The binder covers an exposed β-strand of isopentenyl-diphosphate Delta-isomerase 2 from Photorhabdus laumondii subsp. laumondii, along with a neighbouring helix and loop. It is a 67-residue minibinder whose third strand pairs with the target's strand, backbone to backbone. All structures and binding outcomes here are computer predictions rather than measurements.

Target sequence: MDEILVLVDKHDNPIGSAGKADIHQKGMLHRAFSIFVFDNKGNLLLQKRAATKYHSAGLWTNSCCGHPRVGEALEAAAHRRLGEEMGFDCPLKKVSSFIYHAILPNNLIEYEYDHVFIGRFDKEPIINLDEVSDYKWVNLLKLRALINNAPDVYTVWFKKIINGLSYQDIEEWQRLI

Starting binder: SPPVTIEETEEYLLEVIWQDERGKLHMFFLPHGASRETFEAHLAEIESYLPDEEALAEIRRRFDASQ

Computed backbone of the complex, before any changes:
Amino acid sequence: MDEILVLVDKHDNPIGSAGKADIHQKGMLHRAFSIFVFDNKGNLLLQKRAATKYHSAGLWTNSCCGHPRVGEALEAAAHRRLGEEMGFDCPLKKVSSFIYHAILPNNLIEYEYDHVFIGRFDKEPIINLDEVSDYKWVNLLKLRALINNAPDVYTVWFKKIINGLSYQDIEEWQRLI
Amino acid sequence: SPPVTIEETEEYLLEVIWQDERGKLHMFFLPHGASRETFEAHLAEIESYLPDEEALAEIRRRFDASQ
């Protein structure tokens, strides 16, 4: 059965619901989240998206992404997907949001009000190979250079978020977790 | 107002990044080979939130040049 997701306006006010397939075929603005998990040394956990993902397959990105379902609290959905994709859970803190609109080559449309969460986990994940093909811990200061040297192996939203973070943003994120 | 970033890459004809008047980050990505119908429909969704007419004109210029 198709997942039923939350439609929102550009201020994240709920305005309805629709099936995930219709949302991506029609390009409806819906609620989503992105999770960035750090270890105790400040390394960021990246996932490599499985080849079967509906877009950006095989690319490196932040720790986890997903959608709350209708009737599901946003934080609960973030914890659920972290467990499903990466095999662990941790405390999560919401730190920002952005709007992402992408017309995908397969005639699908991603149009998201995306909530950014940060967390800490000091052990190795147990990835779900149906969704995630690999993982690695990357020093955040080296990550910007790695992205600039090989931009094609990272998802576009991940690159824009990382390159847009100031030193002060990074310090604040580390302080909060 | 912060600048609009407009770039072309191998994957996307348009990678457009800006902040709206409330400071919220917006990202718009159009693949190579998109039809004019697709371009116009999706540009209409974002154009009221673009920071100025110059950004809109540059986006249209790049699309037109790709045809």
């Amino acid at each position: 059965m198709d997942e039923i997701l939350v439609l929102v306006d550009k201020h994240d006010n709920p305005i309805g619901s629709a099936g995930k397939a219709d949302i991506h075929q029609k390009g409806m603005l819906h609620r989503a989240f992105s999770i960035f998990v750090f270890d105790n040394k400040g390394n960021l956990l990246l996932q490599k998206r499985a080849a079967t993902k509906y877009h950006s397959a095989g690319l490196w990105t932040n720790s986890c992404c997903g959608h709350p379902r209708v009737g599901e609290a946003l934080e609960a959905a973030a914890h659920r997907r972290l467990g499903e994709e990466m095999g662990f859970d941790c405390p999560l803190k919401k730190v920002s949001s952005f709007i992402y609109h992408a017309i995908l080559p397969n005639n699908l449309i991603e149009y998201e009000y995306d909530h950014v969460f940060i967390g800490r986990f000091d052990k190795e994940p147990i990835i779900n190979l149906d969704e995630v093909s690999d993982y690695k811990w990357v020093n955040l200061l080296k990550l910007r250079a790695l992205i600039n040297n090989a931009p094609d192996v990272y998802t576009v939203w991940f690159k824009k978020i990382i390159n847009g973070l100031s030193y002060q943003d990074i310090e604040e994120w580390q302080r909060l977790i | 107002s912060p600048p609009v970033t407009i770039e072309e890459t191998e994957e996307y004809l348009l990678e457009v990044i800006w902040q709206d008047e409330r400071g919220k980050l917006h990202m718009f990505f159009l693949p190579h080979g998109a039809s004019r119908e697709t371009f116009e429909a999706h540009l209409a969704e974002i154009e009221s939130y673009l920071p100025d007419e110059e950004a809109l004109a540059e986006i249209r210029r790049r699309f037109d040049a790709s045809q």

Each step modifies the parent, the best design up to that point. Residues belong to the binder unless marked as the target's.

## Step 1: E15R+E45D

E15, in the second strand, forms a salt bridge with target K160, and E45, in the first helix, rests against target H101. Is E15R+E45D predicted to bind worse than the parent?

Result: Yes, far worse, and the model cannot place it reliably. Arginine may repel the lysine that glutamate attracted, though E45D could also contribute.

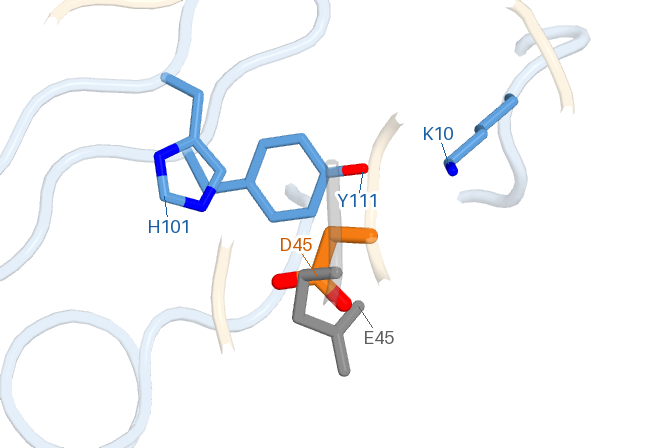
E45D near target K10, H101 and Y111, with the old side chain gray, the new one orange and target residues blue. In every panel, a dashed line is a polar contact in that particular model; the description keeps to bonds found in a majority of the models.

## Step 2: H26F+F29Q

In the pairing strand, H26 touches target I99, while F29 lies against target Y100, A102, V156 and K160. How would binding shift with H26F+F29Q?

Result: It would likely weaken sharply, and no dependable complex emerges. Polar glutamine may suit F29's largely hydrophobic site poorly, but neither substitution is tested alone.

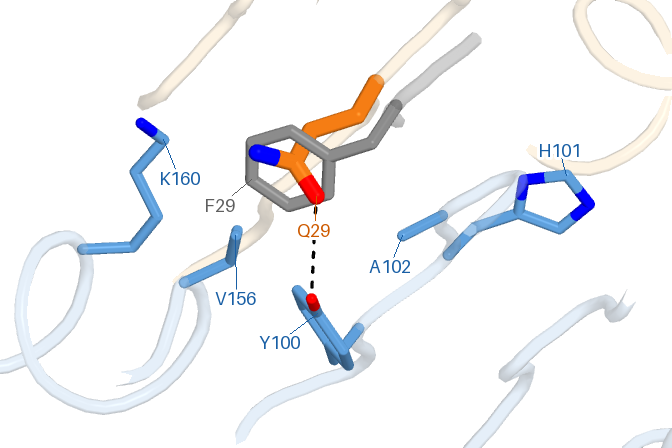
F29Q with target Y100, H101, A102, V156 and K160.

## Step 3: E15D+M27Y

E15 pairs with target K160, and M27, in the pairing strand, nestles against target F98, Y100 and K160. Is predicted binding gained or reduced with E15D+M27Y?

Result: Greatly reduced, with the binder's placement uncertain. A rigid tyrosine may not fit where flexible methionine does, and aspartate shortens the acid's reach.

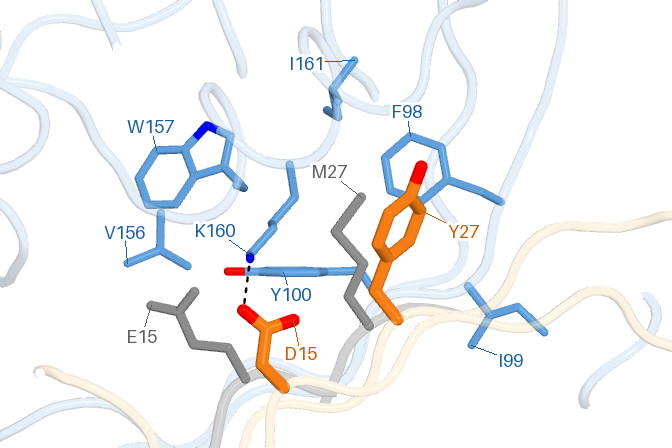
M27Y and E15D with nearby target residues, including F98, Y100, W157 and K160.

## Step 4: E15D

Here only E15, the partner of target K160, changes. If only predicted improvements are worth making, does E15D qualify?

Result: It doesn't; predicted binding goes down. D15 keeps the salt bridge, but E7 loses its own to the same lysine. The shorter acid may hold that lysine where E7 cannot share it.

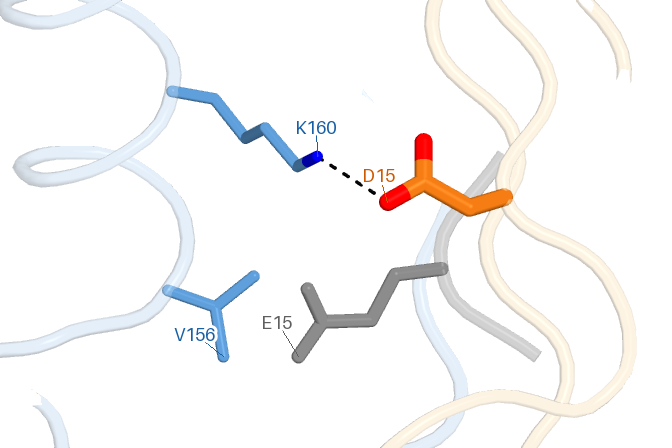
E15D with target V156 and K160.

## Step 5: K24L+T38V

K24, in the pairing strand, hydrogen-bonds to target S97 and Y113 and leans on target I99. T38, in the first helix, only grazes target I103. Is K24L+T38V expected to hold the target as well as the parent?

Result: Yes, and far better, so it becomes the parent. L24 sits against target S97, I99 and Y113, V38 meets target I103, and R22 gains a hydrogen bond to the backbone of target K10. Both substitutions put nonpolar groups beside isoleucines, a plausible benefit, although their shares cannot be separated.

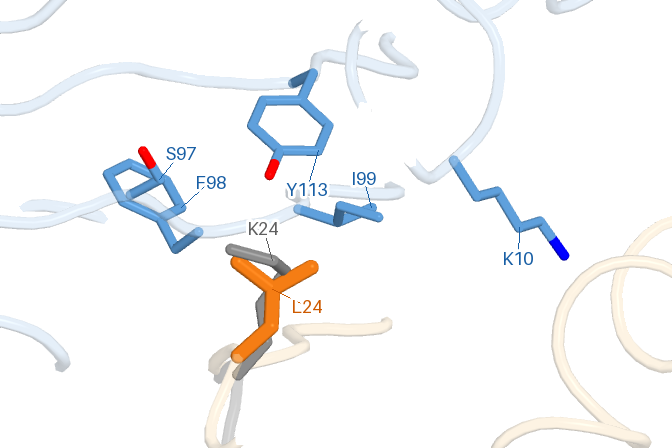
K24L with target K10, S97, F98, I99 and Y113.

## Step 6: L24F+F29Y

L24 touches target S97, I99 and Y113, and F29 reaches between the target's strand and helix. Does L24F+F29Y make a weaker binder in the model?

Result: Yes, much weaker, with no trustworthy arrangement of the pair. Either enlarged side chain could crowd its site.

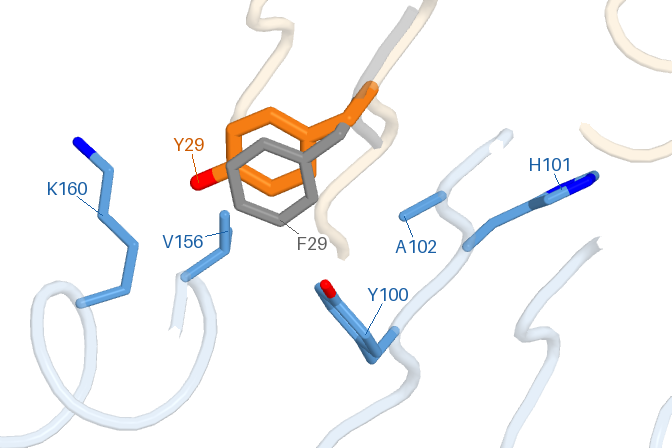
F29Y with target Y100, H101, A102, V156 and K160.

## Step 7: L25I+F29Y

L25 touches target F98 and makes a backbone hydrogen bond with target I99, while F29 contacts target Y100, A102, V156 and K160. Is L25I+F29Y predicted to bind worse than the parent?

Result: Yes, far worse. Y29 retains phenylalanine's contacts and I25 keeps the backbone bond, but I25 leaves target F98, which L24 picks up. F28 loses target I103, and E45 loses target Y111. Burying tyrosine's hydroxyl may be costly, though isoleucine's branching could also matter.

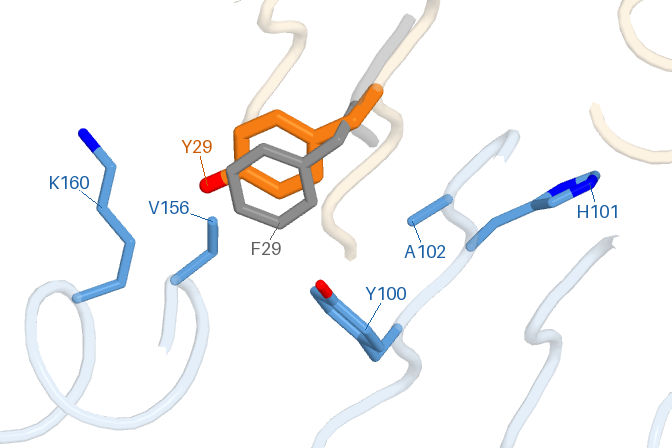
F29Y beside target Y100, H101, A102, V156 and K160.

## Step 8: E15F+F28M

E15 bridges to target K160, and F28, in the pairing strand, covers target H101 and I103. How would binding shift with E15F+F28M?

Result: It would probably fall steeply, and the model finds no convincing complex. Removing a charge pair, a flat aromatic surface or both could account for this.

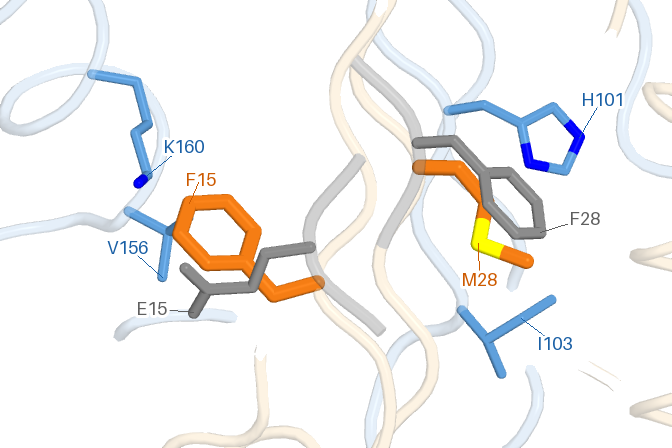
E15F and F28M with target H101, I103, V156 and K160.

## Step 9: E40D

E40, in the first helix, makes no lasting contact with the target. Is predicted binding gained or reduced with E40D?

Result: Neither; it is about the same, and the parent stays. D40 keeps the charge and likewise remains clear of the target.

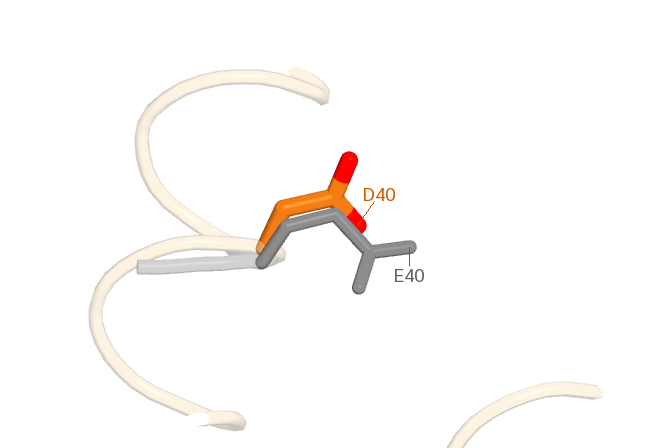
E40D, with no target residue close enough to draw.

## Step 10: E15Y+R22Q

E15 pairs with target K160, while loop residue R22 hydrogen-bonds to target H11 and the backbone of target K10. Does E15Y+R22Q qualify as a predicted improvement?

Result: It doesn't; predicted binding drops heavily and the docking becomes unreliable. Two charged side chains disappear together, and either loss may matter.

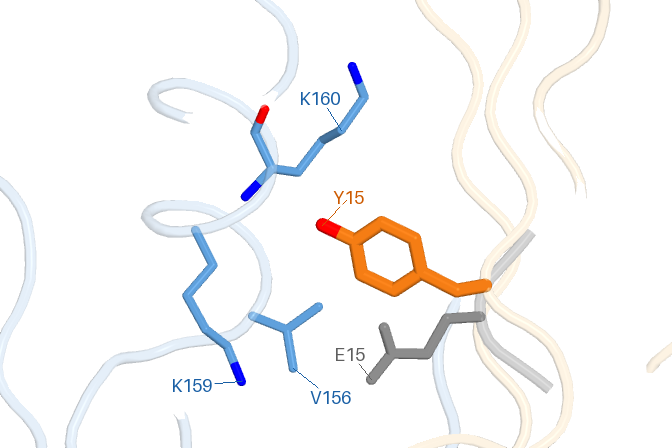
E15Y with target V156, K159 and K160.

## Step 11: H42W

H42, in the first helix, hydrogen-bonds to target H101 and also touches target I103 and I109. Is H42W expected to hold the target as well as the parent?

Result: Yes, and even better, making it the new parent. W42 lies over target H101 and I103 without the hydrogen bond. L25 gains a backbone bond to target S97 and E45 hydrogen-bonds to target Y111, while R22 and M27 lose some contacts. The broader ring probably covers this patch well enough to outweigh those losses.

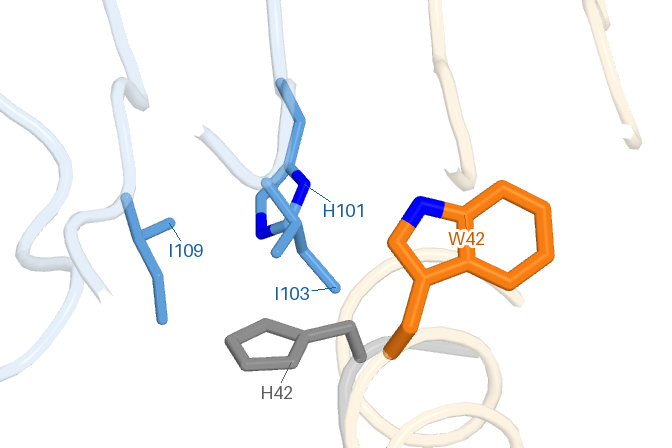
H42W with target H101, I103 and I109.

## Step 12: Q19R

Q19, in the second strand, has no persistent partner on the target. Does Q19R make a weaker binder in the model?

Result: No, predicted binding is essentially unchanged, and the parent is retained. R19 finds no partner either, so the added charge seems to matter little.

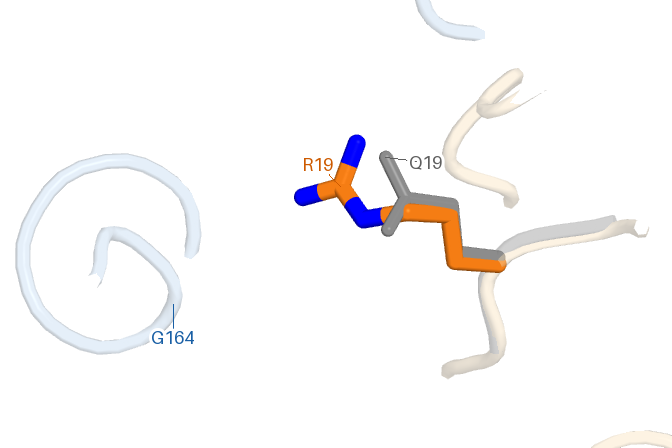
Q19R with target G164.

## Step 13: F29T+E45D

F29 touches target Y100, A102, V156 and K160, and E45 hydrogen-bonds to target Y111. Is F29T+E45D predicted to bind worse than the parent?

Result: Yes, far worse. T29 keeps a backbone bond to target H101 but loses the side-chain packing. D45 hydrogen-bonds to target H101 and, through its backbone, target Y111, while L25 loses target S97 and F98. Leaving the hydrophobic site unfilled is a likely cost, though the shorter acid may add to it.

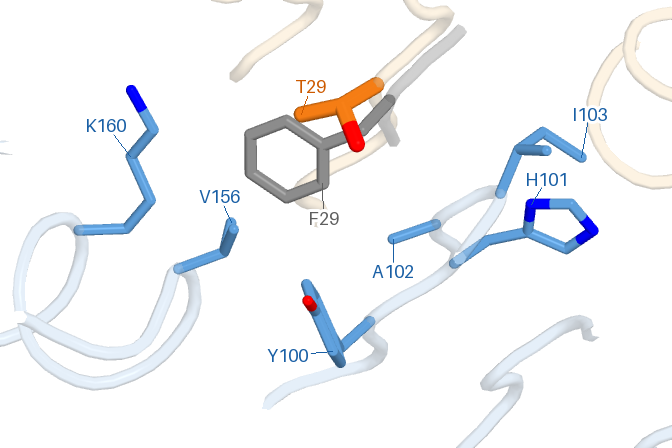
F29T with target Y100, H101, A102, I103, V156 and K160.

## Step 14: P31A+S48G

P31, in the loop after the pairing strand, rests on target I103. S48, in the first helix, hydrogen-bonds to target K10. How would binding shift with P31A+S48G?

Result: It would likely weaken. A31 gains a backbone bond to target I103 and touches target L104 and P105, but G48 hardly reaches target K10, and H26 leaves target I99. Losing serine's hydroxyl or proline's rigidity may outweigh the gains.

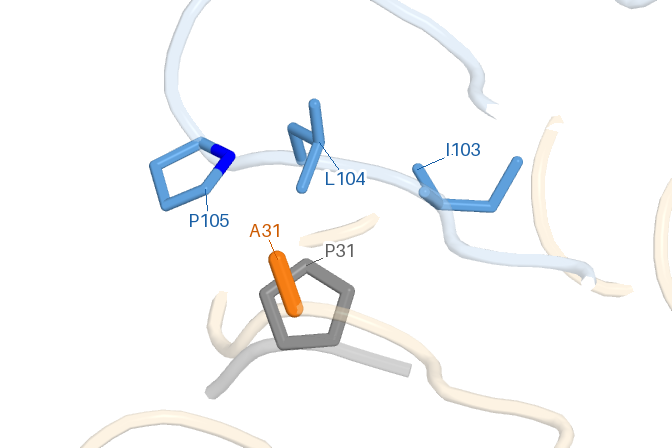
P31A with target I103, L104 and P105.

## Step 15: P51G

P51 lies in the loop after the first helix, without a regular target contact. Is predicted binding gained or reduced with P51G?

Result: Gained, and this variant becomes the parent. G51 also stays off the target, but V38 regains target I103 and the backbone of S48 bonds to target K10, while I46 leaves target H101. No direct contact explains the gain; a looser loop may let the helix settle differently.

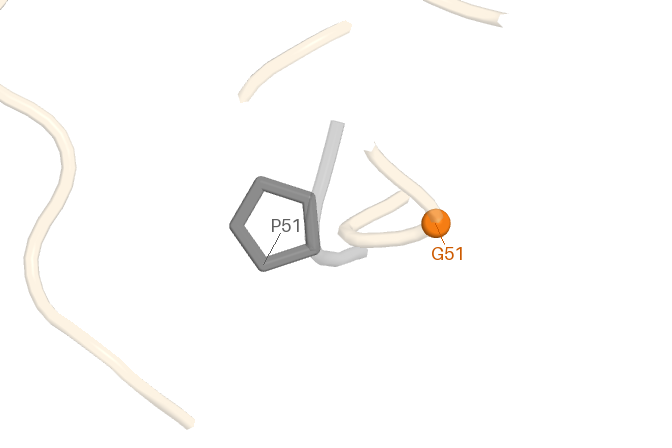
P51G, with the old binder laid onto the new pose and no target residue close enough to draw.

## Step 16: E15Y+P31W

E15 forms its salt bridge with target K160, and P31 touches target I103. Does E15Y+P31W qualify as a predicted improvement?

Result: It doesn't; predicted binding goes far down. Y15 hydrogen-bonds to target K160, and W31 adds a backbone bond to target I103 and meets target L104 and P105. However, E11 loses its salt bridge to target K159, and L25 and F28 lose contacts. Weaker charge pairing or an altered loop could be responsible.

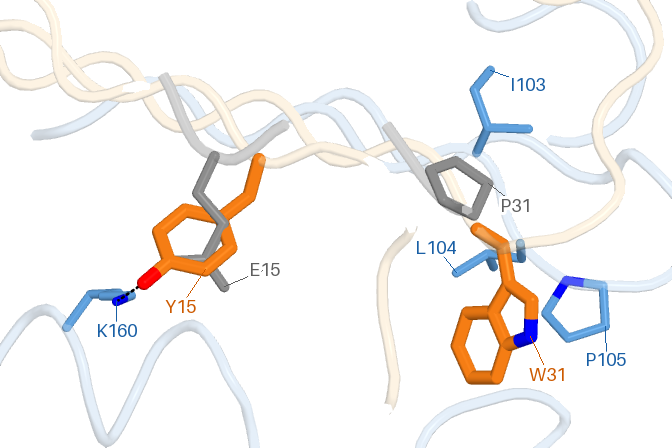
P31W and E15Y with target I103, L104, P105 and K160.

## Step 17: F29V

F29 contacts target Y100, A102, V156 and K160, and its backbone pairs with target H101 and I103. Is F29V expected to hold the target as well as the parent?

Result: Yes, about as well, so the parent stays. V29 preserves the backbone bonds and touches target A102 and V156, suggesting that a small nonpolar group suffices. E11 and E15 lose their salt bridges while E7 gains one to target K160, so no single charge pair appears indispensable.

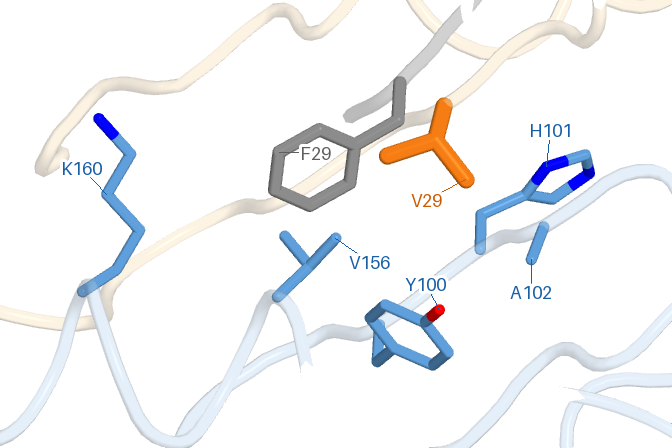
F29V with target Y100, H101, A102, V156 and K160.

## What the target favors

The best design carries K24L+T38V+H42W+P51G. It has a confidently modelled interface and is predicted to bind far better than the start.

Final binder: SPPVTIEETEEYLLEVIWQDERGLLHMFFLPHGASREVFEAWLAEIESYLGDEEALAEIRRRFDASQ

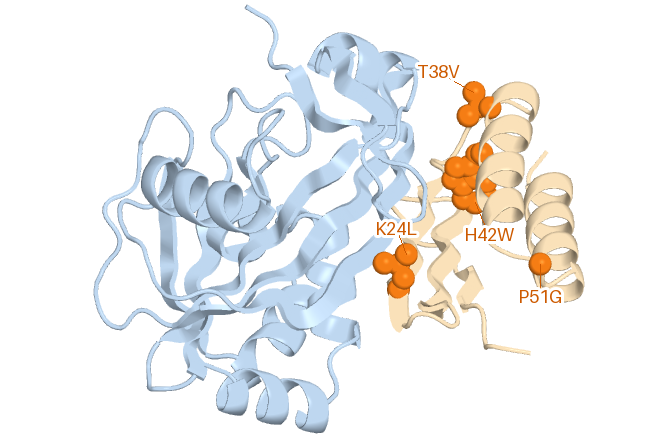
The final complex, with the target pale blue, the binder pale orange and side chains that differ from the start as orange spheres.

The predictions favor a strand whose positions 25, 27 and 29 pair with the backbone of target I99, H101 and I103, surrounded by nonpolar side chains. Leucine at 24, beside target I99 and Y113, and valine at 38, beside target I103, help as a pair. Tryptophan at 42 and glycine at 51 each help alone. Position 29 accepts phenylalanine or valine, and the best design retains L25, M27, F28 and P31.

Around that core, the predictions favor acids facing target K159 and K160, especially glutamate at 15, with R22, E45 and S48 supplying hydrogen bonds to target K10 and Y111. The substitutions tried at 19 and 40 make little difference.

Avoid shortening E15. Other replacements there, hydroxyl or amide groups at 29, aspartate at 45 and aromatic rings at 24 or 27 also warrant caution, although they appear only in paired substitutions, where the cause of the predicted loss remains uncertain.